The target is a BolA/IbaG family iron-sulfur metabolism protein from a Deltaproteobacteria bacterium: MALQILNTGGPDPEVVVGQIQAAIENALPGAAVDVRCVSPGHFEIKVTSEAFADKPMLKQHQLVYGAIADLMSGDAAPVHAVDRLECSLP

The starting design, and first lead, is an 88-residue minibinder: SNSFSEEYDEEEAQKIAEKYLKNAKSEEDVKKAAEKVAKELGAKAKGVGVSKPPIFLVPIFKKDGKIAFFIEFDLEKKTVTLHGPGDS

Backbone model:
């Protein structure tokens, strides 16, 4: 029995969470990524990665935002806002 | 290539950011100020990175969705520093 997915005209939050996770993992191989949807189009992201070593916080944030830039681009972007971004070392 | 932003004058963006952030006392104030900075520049602000308090990093986005620059605001020292987008 196939589950019926509601067509709400916007992307499923769980799909977008997966897209964010995949984009960050592709840019930062081996990263541990925790993504939560806190409201439609709004996400909180926690990334743990060795790629952050010896980098100031600005560089760490640049890497993450660079990784998800396509998901934030355009009028129909599934990521409207990142309400919180935390970058950590393992 | 550009170290800051091809679309925005760094000195002008600095003065606009300082104008709106000088009285910020909380993360919510920083978020509101960032939206005003972006509006005045014809850009977009999308979220406030929470870093080690009292430092906030706020990305400012171009209309195409790419980062134009970051605003770094030290809530304790009341200092504003602008940073380029990093890698393009």

The site combines a helical face of the target, including M57, L58, H61, Q62, Y65 and M72, with a loop and strand running from H80 to C87. The binder's sheet presents I55, L57, P59, F61, F70 and H83 to the helical face, while V50 on its first strand rests against target R84. All structures and binding outcomes here are computed predictions, with no measurements behind them.

## Mutant 1: V48P+P59E+F61Y

V48P+P59E+F61Y is modeled here, and it appears to impair binding severely. In the current lead, binder P59 and F61 sit against target Y65 and M72, and binder V48 skims target V82 to R84. The mutant finds no reliable binding mode. Proline removes a backbone NH from the first strand and glutamate brings charge to an aromatic contact, but the three effects cannot be separated.

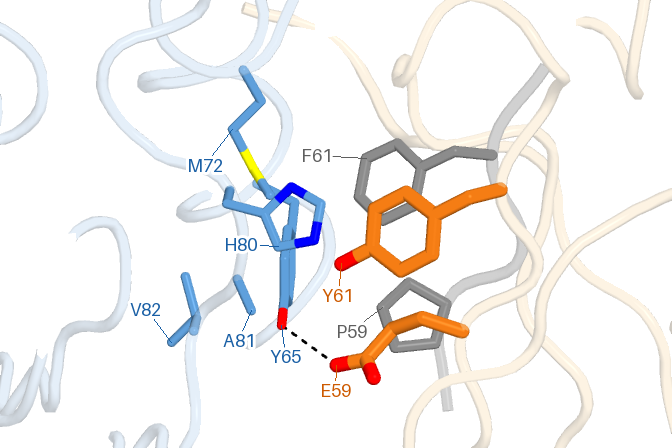
Binder F61Y and P59E near target Y65, M72 and H80 to V82, with old side chains gray, new ones orange and target residues blue. These views use one predicted model apiece and draw its polar contacts as dashes; only those that persist from model to model count as bonds in the text.

## Mutant 2: H83A

Predicted affinity for H83A is essentially unaltered. Alanine on the fourth strand still meets target L58, so the imidazole ring seems dispensable. Elsewhere, binder S51 picks up a hydrogen bond to target H61.

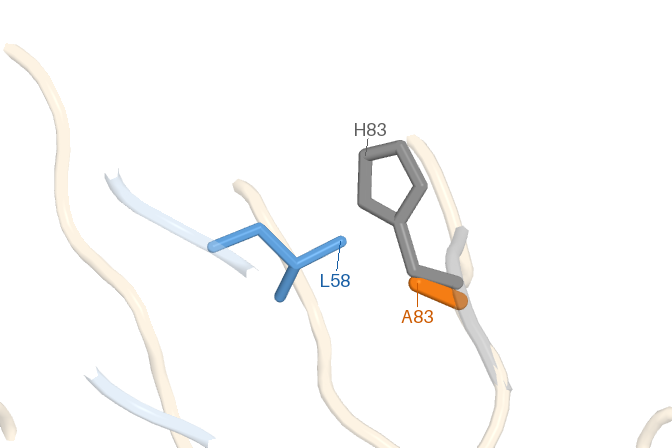
Binder H83A beside target L58.

## Mutant 3: L57Q+H83W+G86T

A look at L57Q+H83W+G86T shows weaker predicted binding. Glutamine on the second strand keeps target M57 and L58 but loses target H61. Tryptophan retains the contact with target L58, and threonine only grazes target K59 and Q62. A polar amide in a largely hydrophobic contact is a plausible cause, though it is not tested alone.

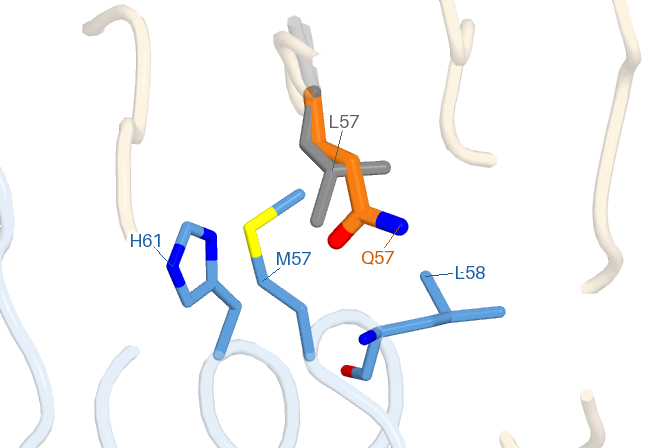
Binder L57Q with target M57, L58 and H61.

## Mutant 4: G49R

With G49R, binding is expected to decrease relative to the current lead. This first-strand glycine lies just within reach of target H61, Y65 and L85. With arginine the complex cannot be placed with confidence, perhaps because the gap is too narrow for a long side chain.

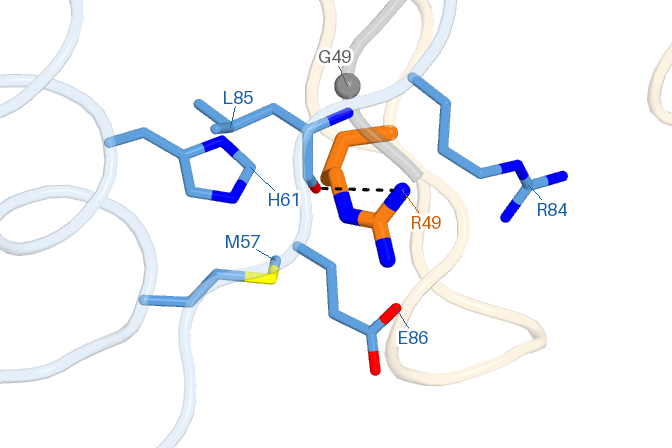
Binder G49R among target M57, H61 and R84 to E86.

## Mutant 5: I55S

For I55S, the computed verdict is neutral. Isoleucine on the second strand leans on target M57, whereas serine hardly reaches it. This hydrophobic contact appears to contribute little.

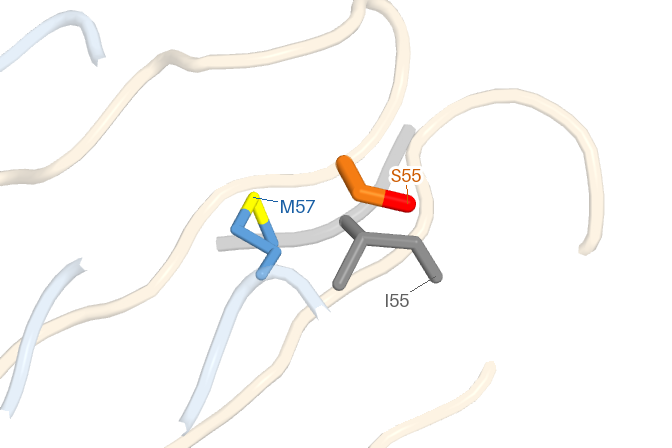
Binder I55S next to target M57.

## Mutant 6: S51V

The S51V mutant is predicted to bind about as well as the current lead. Valine, in the loop after the first strand, keeps serine's contact with target M57 and adds target H61. Extra nonpolar surface here does not seem enough to help.

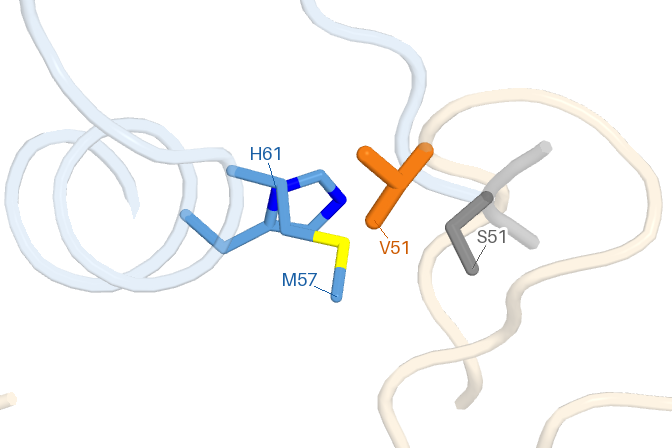
Binder S51V with target M57 and H61.

## Mutant 7: L57R

When L57R is modeled, binding appears greatly impaired. Leucine nestles against target M57, L58 and H61, and arginine leaves no dependable docked structure. The likely cost is stripping water from a charged group with no acidic partner in that patch.

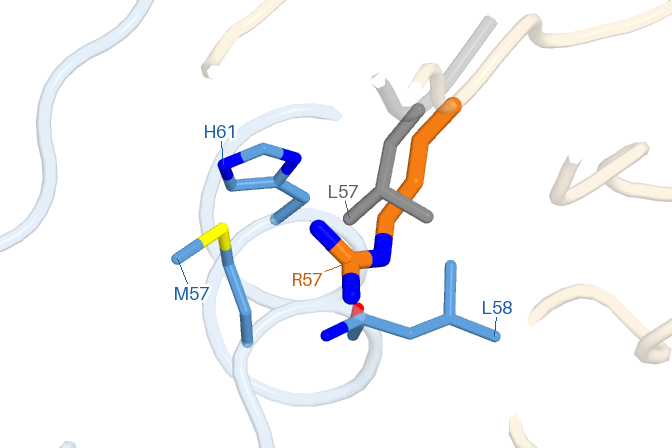
Binder L57R facing target M57, L58 and H61.

## Mutant 8: G49S+I55Y+D64T

The expected affinity of G49S+I55Y+D64T is about unchanged. Serine exchanges glycine's faint contacts for one with target V82, and tyrosine takes over the packing against target M57. Threonine gives up a marginal approach to target S73 and G74. A small side chain seems acceptable at binder position 49, at least in this combination.

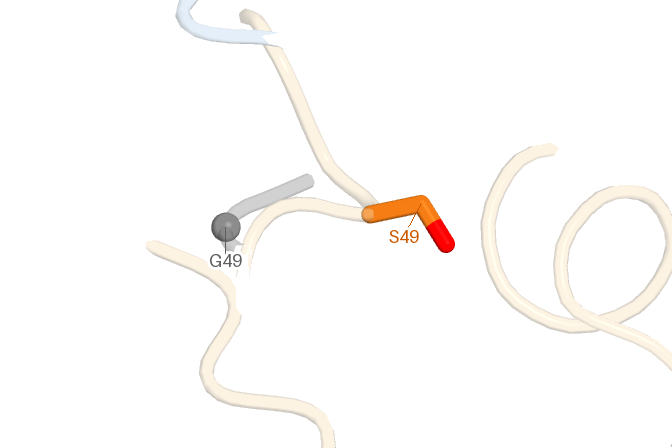
Binder G49S, with the old binder laid onto the new pose and no target residue close enough to draw.

## Mutant 9: L57G+H83R+P85V

On inspection, L57G+H83R+P85V hardly moves predicted binding. Glycine gives up most of leucine's packing, while arginine stays on target L58. Binder V85 packs against target Q62 and hydrogen-bonds through its backbone to target K59. Binder K31 and F70 also gain contacts with target D83 and H61, respectively. These additions may offset the missing leucine, or an empty space may simply cost less than a buried charge.

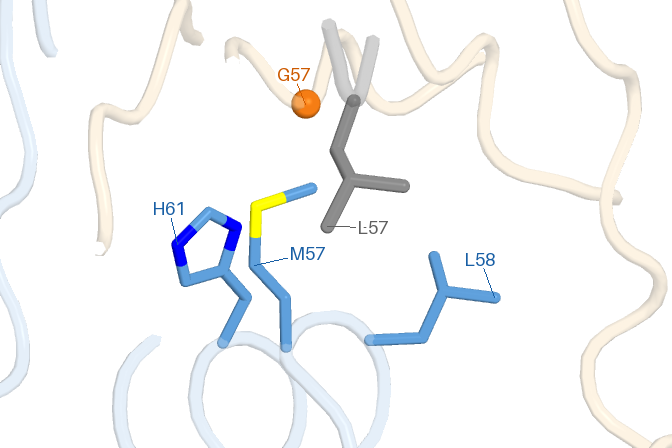
Binder L57G opposite target M57, L58 and H61.

## Mutant 10: L57K

Once L57K is introduced, binding is expected to fall far below that of the current lead. Leucine's fit against target M57, L58 and H61 gives way to an uncertain complex. Lysine echoes arginine, which supports the inference that this patch rejects positive charge.

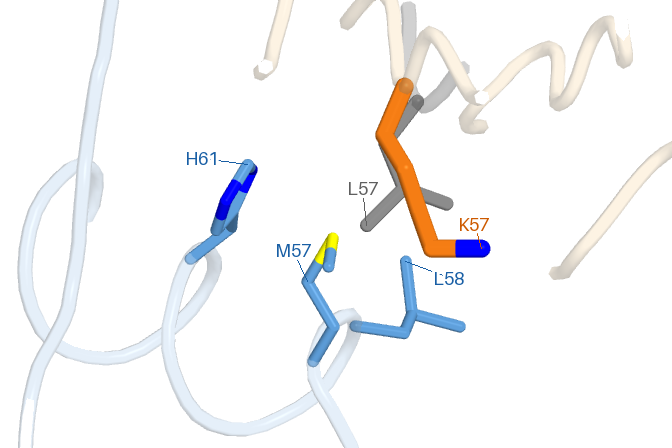
Binder L57K alongside target M57, L58 and H61.

## Mutant 11: K31E+S51P+I55P

K31E+S51P+I55P comes out neutral in the prediction. Binder position 31 has no lasting target contact before or after, P51 trades target M57 for H61, and P55 only brushes target M57. The binder shifts, so that its F61 gains target A69 and S73, its L57 loses target M57, and its F70 loses target L58. These changes may roughly cancel.

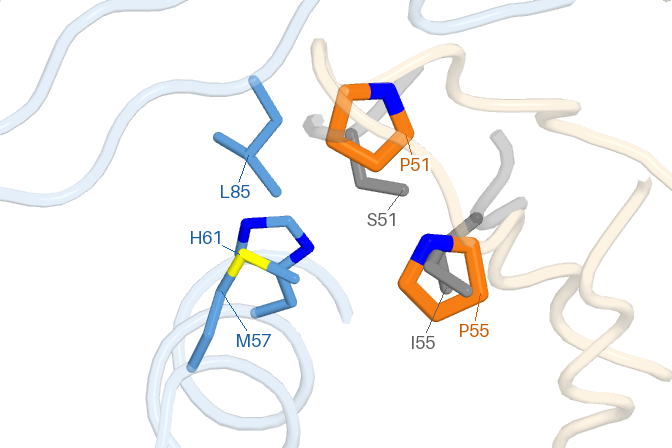
Binder S51P and I55P near target M57, H61 and L85, with the old binder laid onto the new pose.

## Mutant 12: V50R+F61Y+F70H

The V50R+F61Y+F70H mutant is predicted to bind far worse. In the current lead, binder V50 touches target R84, F61 touches target M72, and F70 spans target L58, Q62 and Y65. The mutant has no trustworthy pose. Arginine could repel target R84, and both ring substitutions add polarity to packed surfaces, but no single mutation can be blamed.

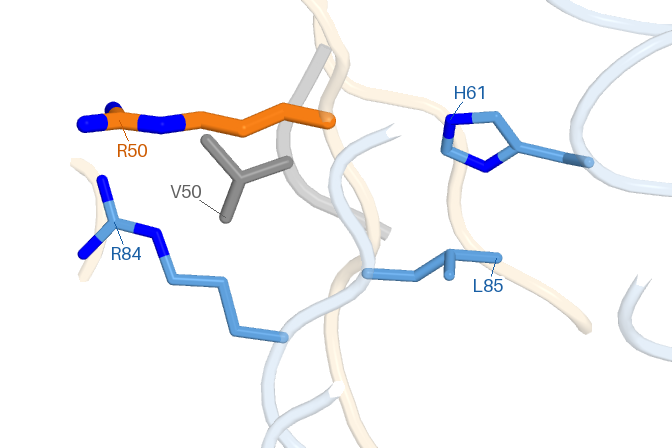
Binder V50R with target H61, R84 and L85.

## Mutant 13: G49L

Modeling G49L suggests that it impairs binding. Glycine's light contacts with target H61, Y65 and L85 are replaced by no settled arrangement. Since uncharged leucine fares like arginine, bulk is the likelier problem at this position.

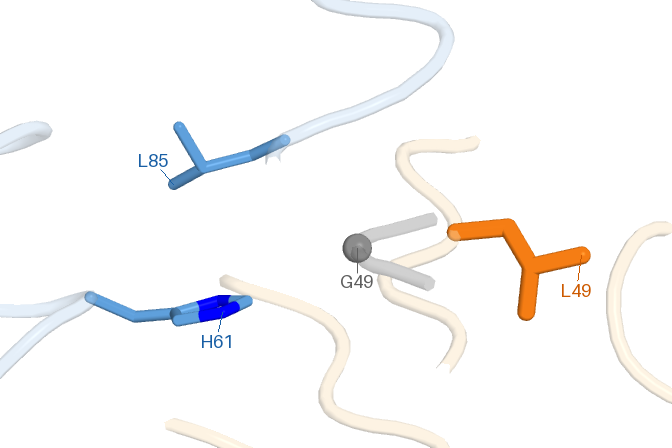
Binder G49L near target H61 and L85, with the mutant laid onto the earlier design's pose.

## Mutant 14: G47A+F61M+D64F

Computed affinity for G47A+F61M+D64F stays about level. Where glycine only skirts target A81 and V82, alanine meets target M72 and forms a backbone hydrogen bond with target H80. Methionine keeps target M72 and adds A69, while binder F64 finds no steady partner. The extra contacts bring no evident benefit.

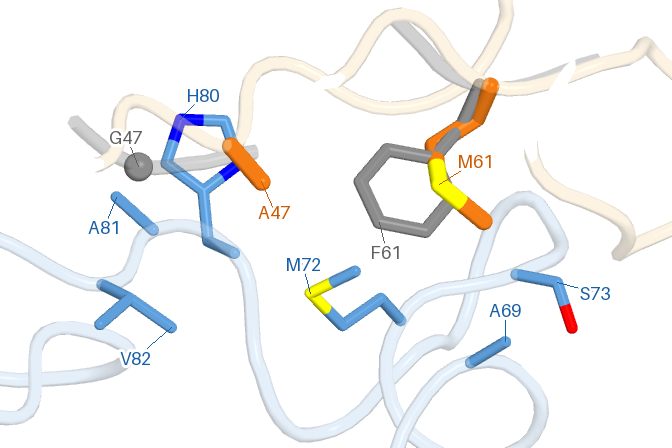
Binder G47A and F61M near target A69, M72, S73 and H80 to V82, with the old binder laid onto the new pose.

## Mutant 15: F70W

A look at F70W shows improved predicted binding. The larger ring on the third strand keeps target L58, Q62 and Y65 and also reaches target H61. Fuller coverage of the helical face probably explains the gain, perhaps helped by a new salt bridge from binder D87 to target K59. This mutant becomes the current lead.

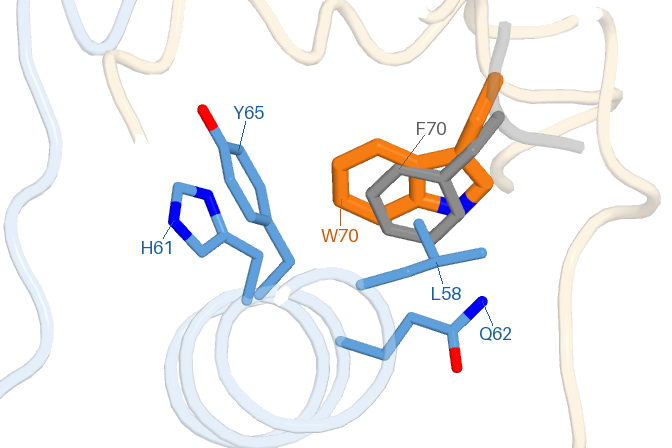
Binder F70W against target L58, H61, Q62 and Y65.

## Mutant 16: V48I+S51N+F56Y

With V48I+S51N+F56Y added, binding is expected to increase greatly over the current lead. The backbone at binder position 48 switches its hydrogen bonding from target V82 to D83 and L85, pairing along the target's strand. Serine at binder position 51 only packs against target M57. Asparagine keeps that contact, adds target C87, and hydrogen-bonds to target Q60, H61 and the C87 backbone, which suits an amide that can both donate and accept.

Binder Y56 makes no steady target contact, just like the phenylalanine before it. Binder K46 gains target A81 but loses its hydrogen bond to the target M72 backbone, and the salt bridge to target K59 disappears. The credit cannot be divided among the three mutations, and all join F70W in the current lead.

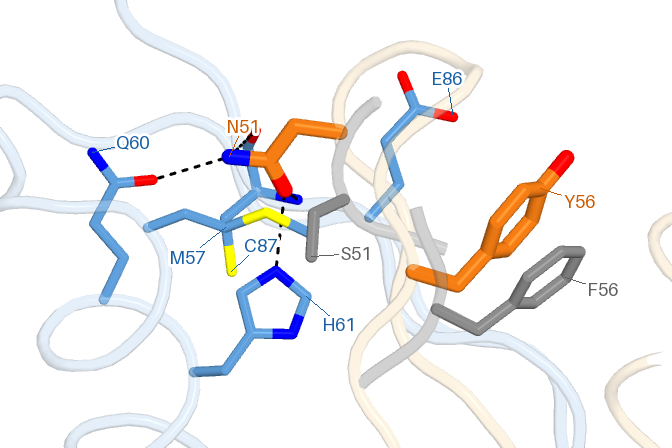
Binder S51N and F56Y with target M57, Q60, H61, E86 and C87.

## Mutant 17: N51H

For N51H, the predicted verdict is a large loss. Histidine lies against target M57 and H61 but makes none of asparagine's hydrogen bonds, and the backbone of binder I48 slips from target D83 back to V82. The bulkier ring probably cannot match the amide's geometry, which points to binder N51 as an important anchor.

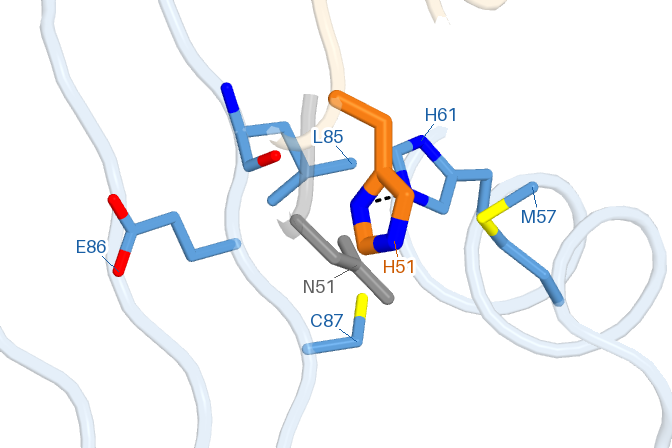
Binder N51H near target M57, H61 and L85 to C87, with the old binder laid onto the new pose.

## Mutant 18: I48K

The I48K mutant is predicted to bind far worse than the current lead. Its backbone still pairs with target L85 but exchanges target D83 for V82, and the lysine's charge lands close to target R84. Repulsion and altered strand pairing may both contribute.

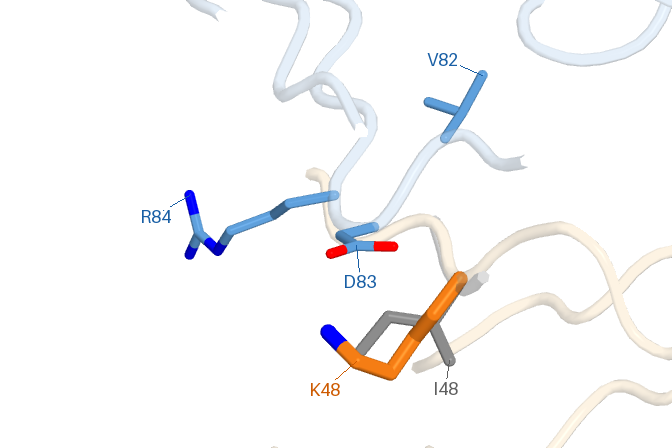
Binder I48K beside target V82, D83 and R84.

## What the target wants

The best design is mutant 16, which carries V48I+S51N+F56Y+F70W and is predicted to bind far better than the start, with a confidently modeled interface: SNSFSEEYDEEEAQKIAEKYLKNAKSEEDVKKAAEKVAKELGAKAKGIGVNKPPIYLVPIFKKDGKIAFWIEFDLEKKTVTLHGPGDS

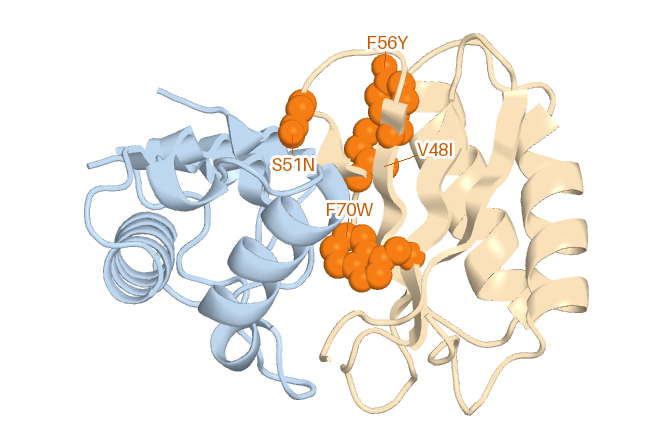
The whole final complex, with the target pale blue, the binder pale orange and side chains that differ from the start as orange spheres.

The predictions favor a binder that pairs with the target's loop and strand while covering its helical face. In the final model, the backbones of binder K46, I48 and V50 hydrogen-bond to target V82, D83 and L85, and binder E27 forms a salt bridge with target R84. Along this edge, the preferred binder residues are an uncharged, beta-branched one at 48, a very small one at 49, and asparagine at 51 to link target Q60, H61 and C87.

On the helical face, the predictions favor tryptophan at binder position 70, spanning target L58, H61, Q62 and Y65. Nonpolar binder L57, P59 and F61 extend that cover from target M57 to M72. Binder positions 55 and 83 tolerate varied side chains.

The clearest things to avoid in the binder are positive charge at 48 or 57, bulk at 49 and histidine at 51. Charge at 50 or 59 and more polar rings at 61 or 70 are also suspect, although their predicted losses come only from combined mutations.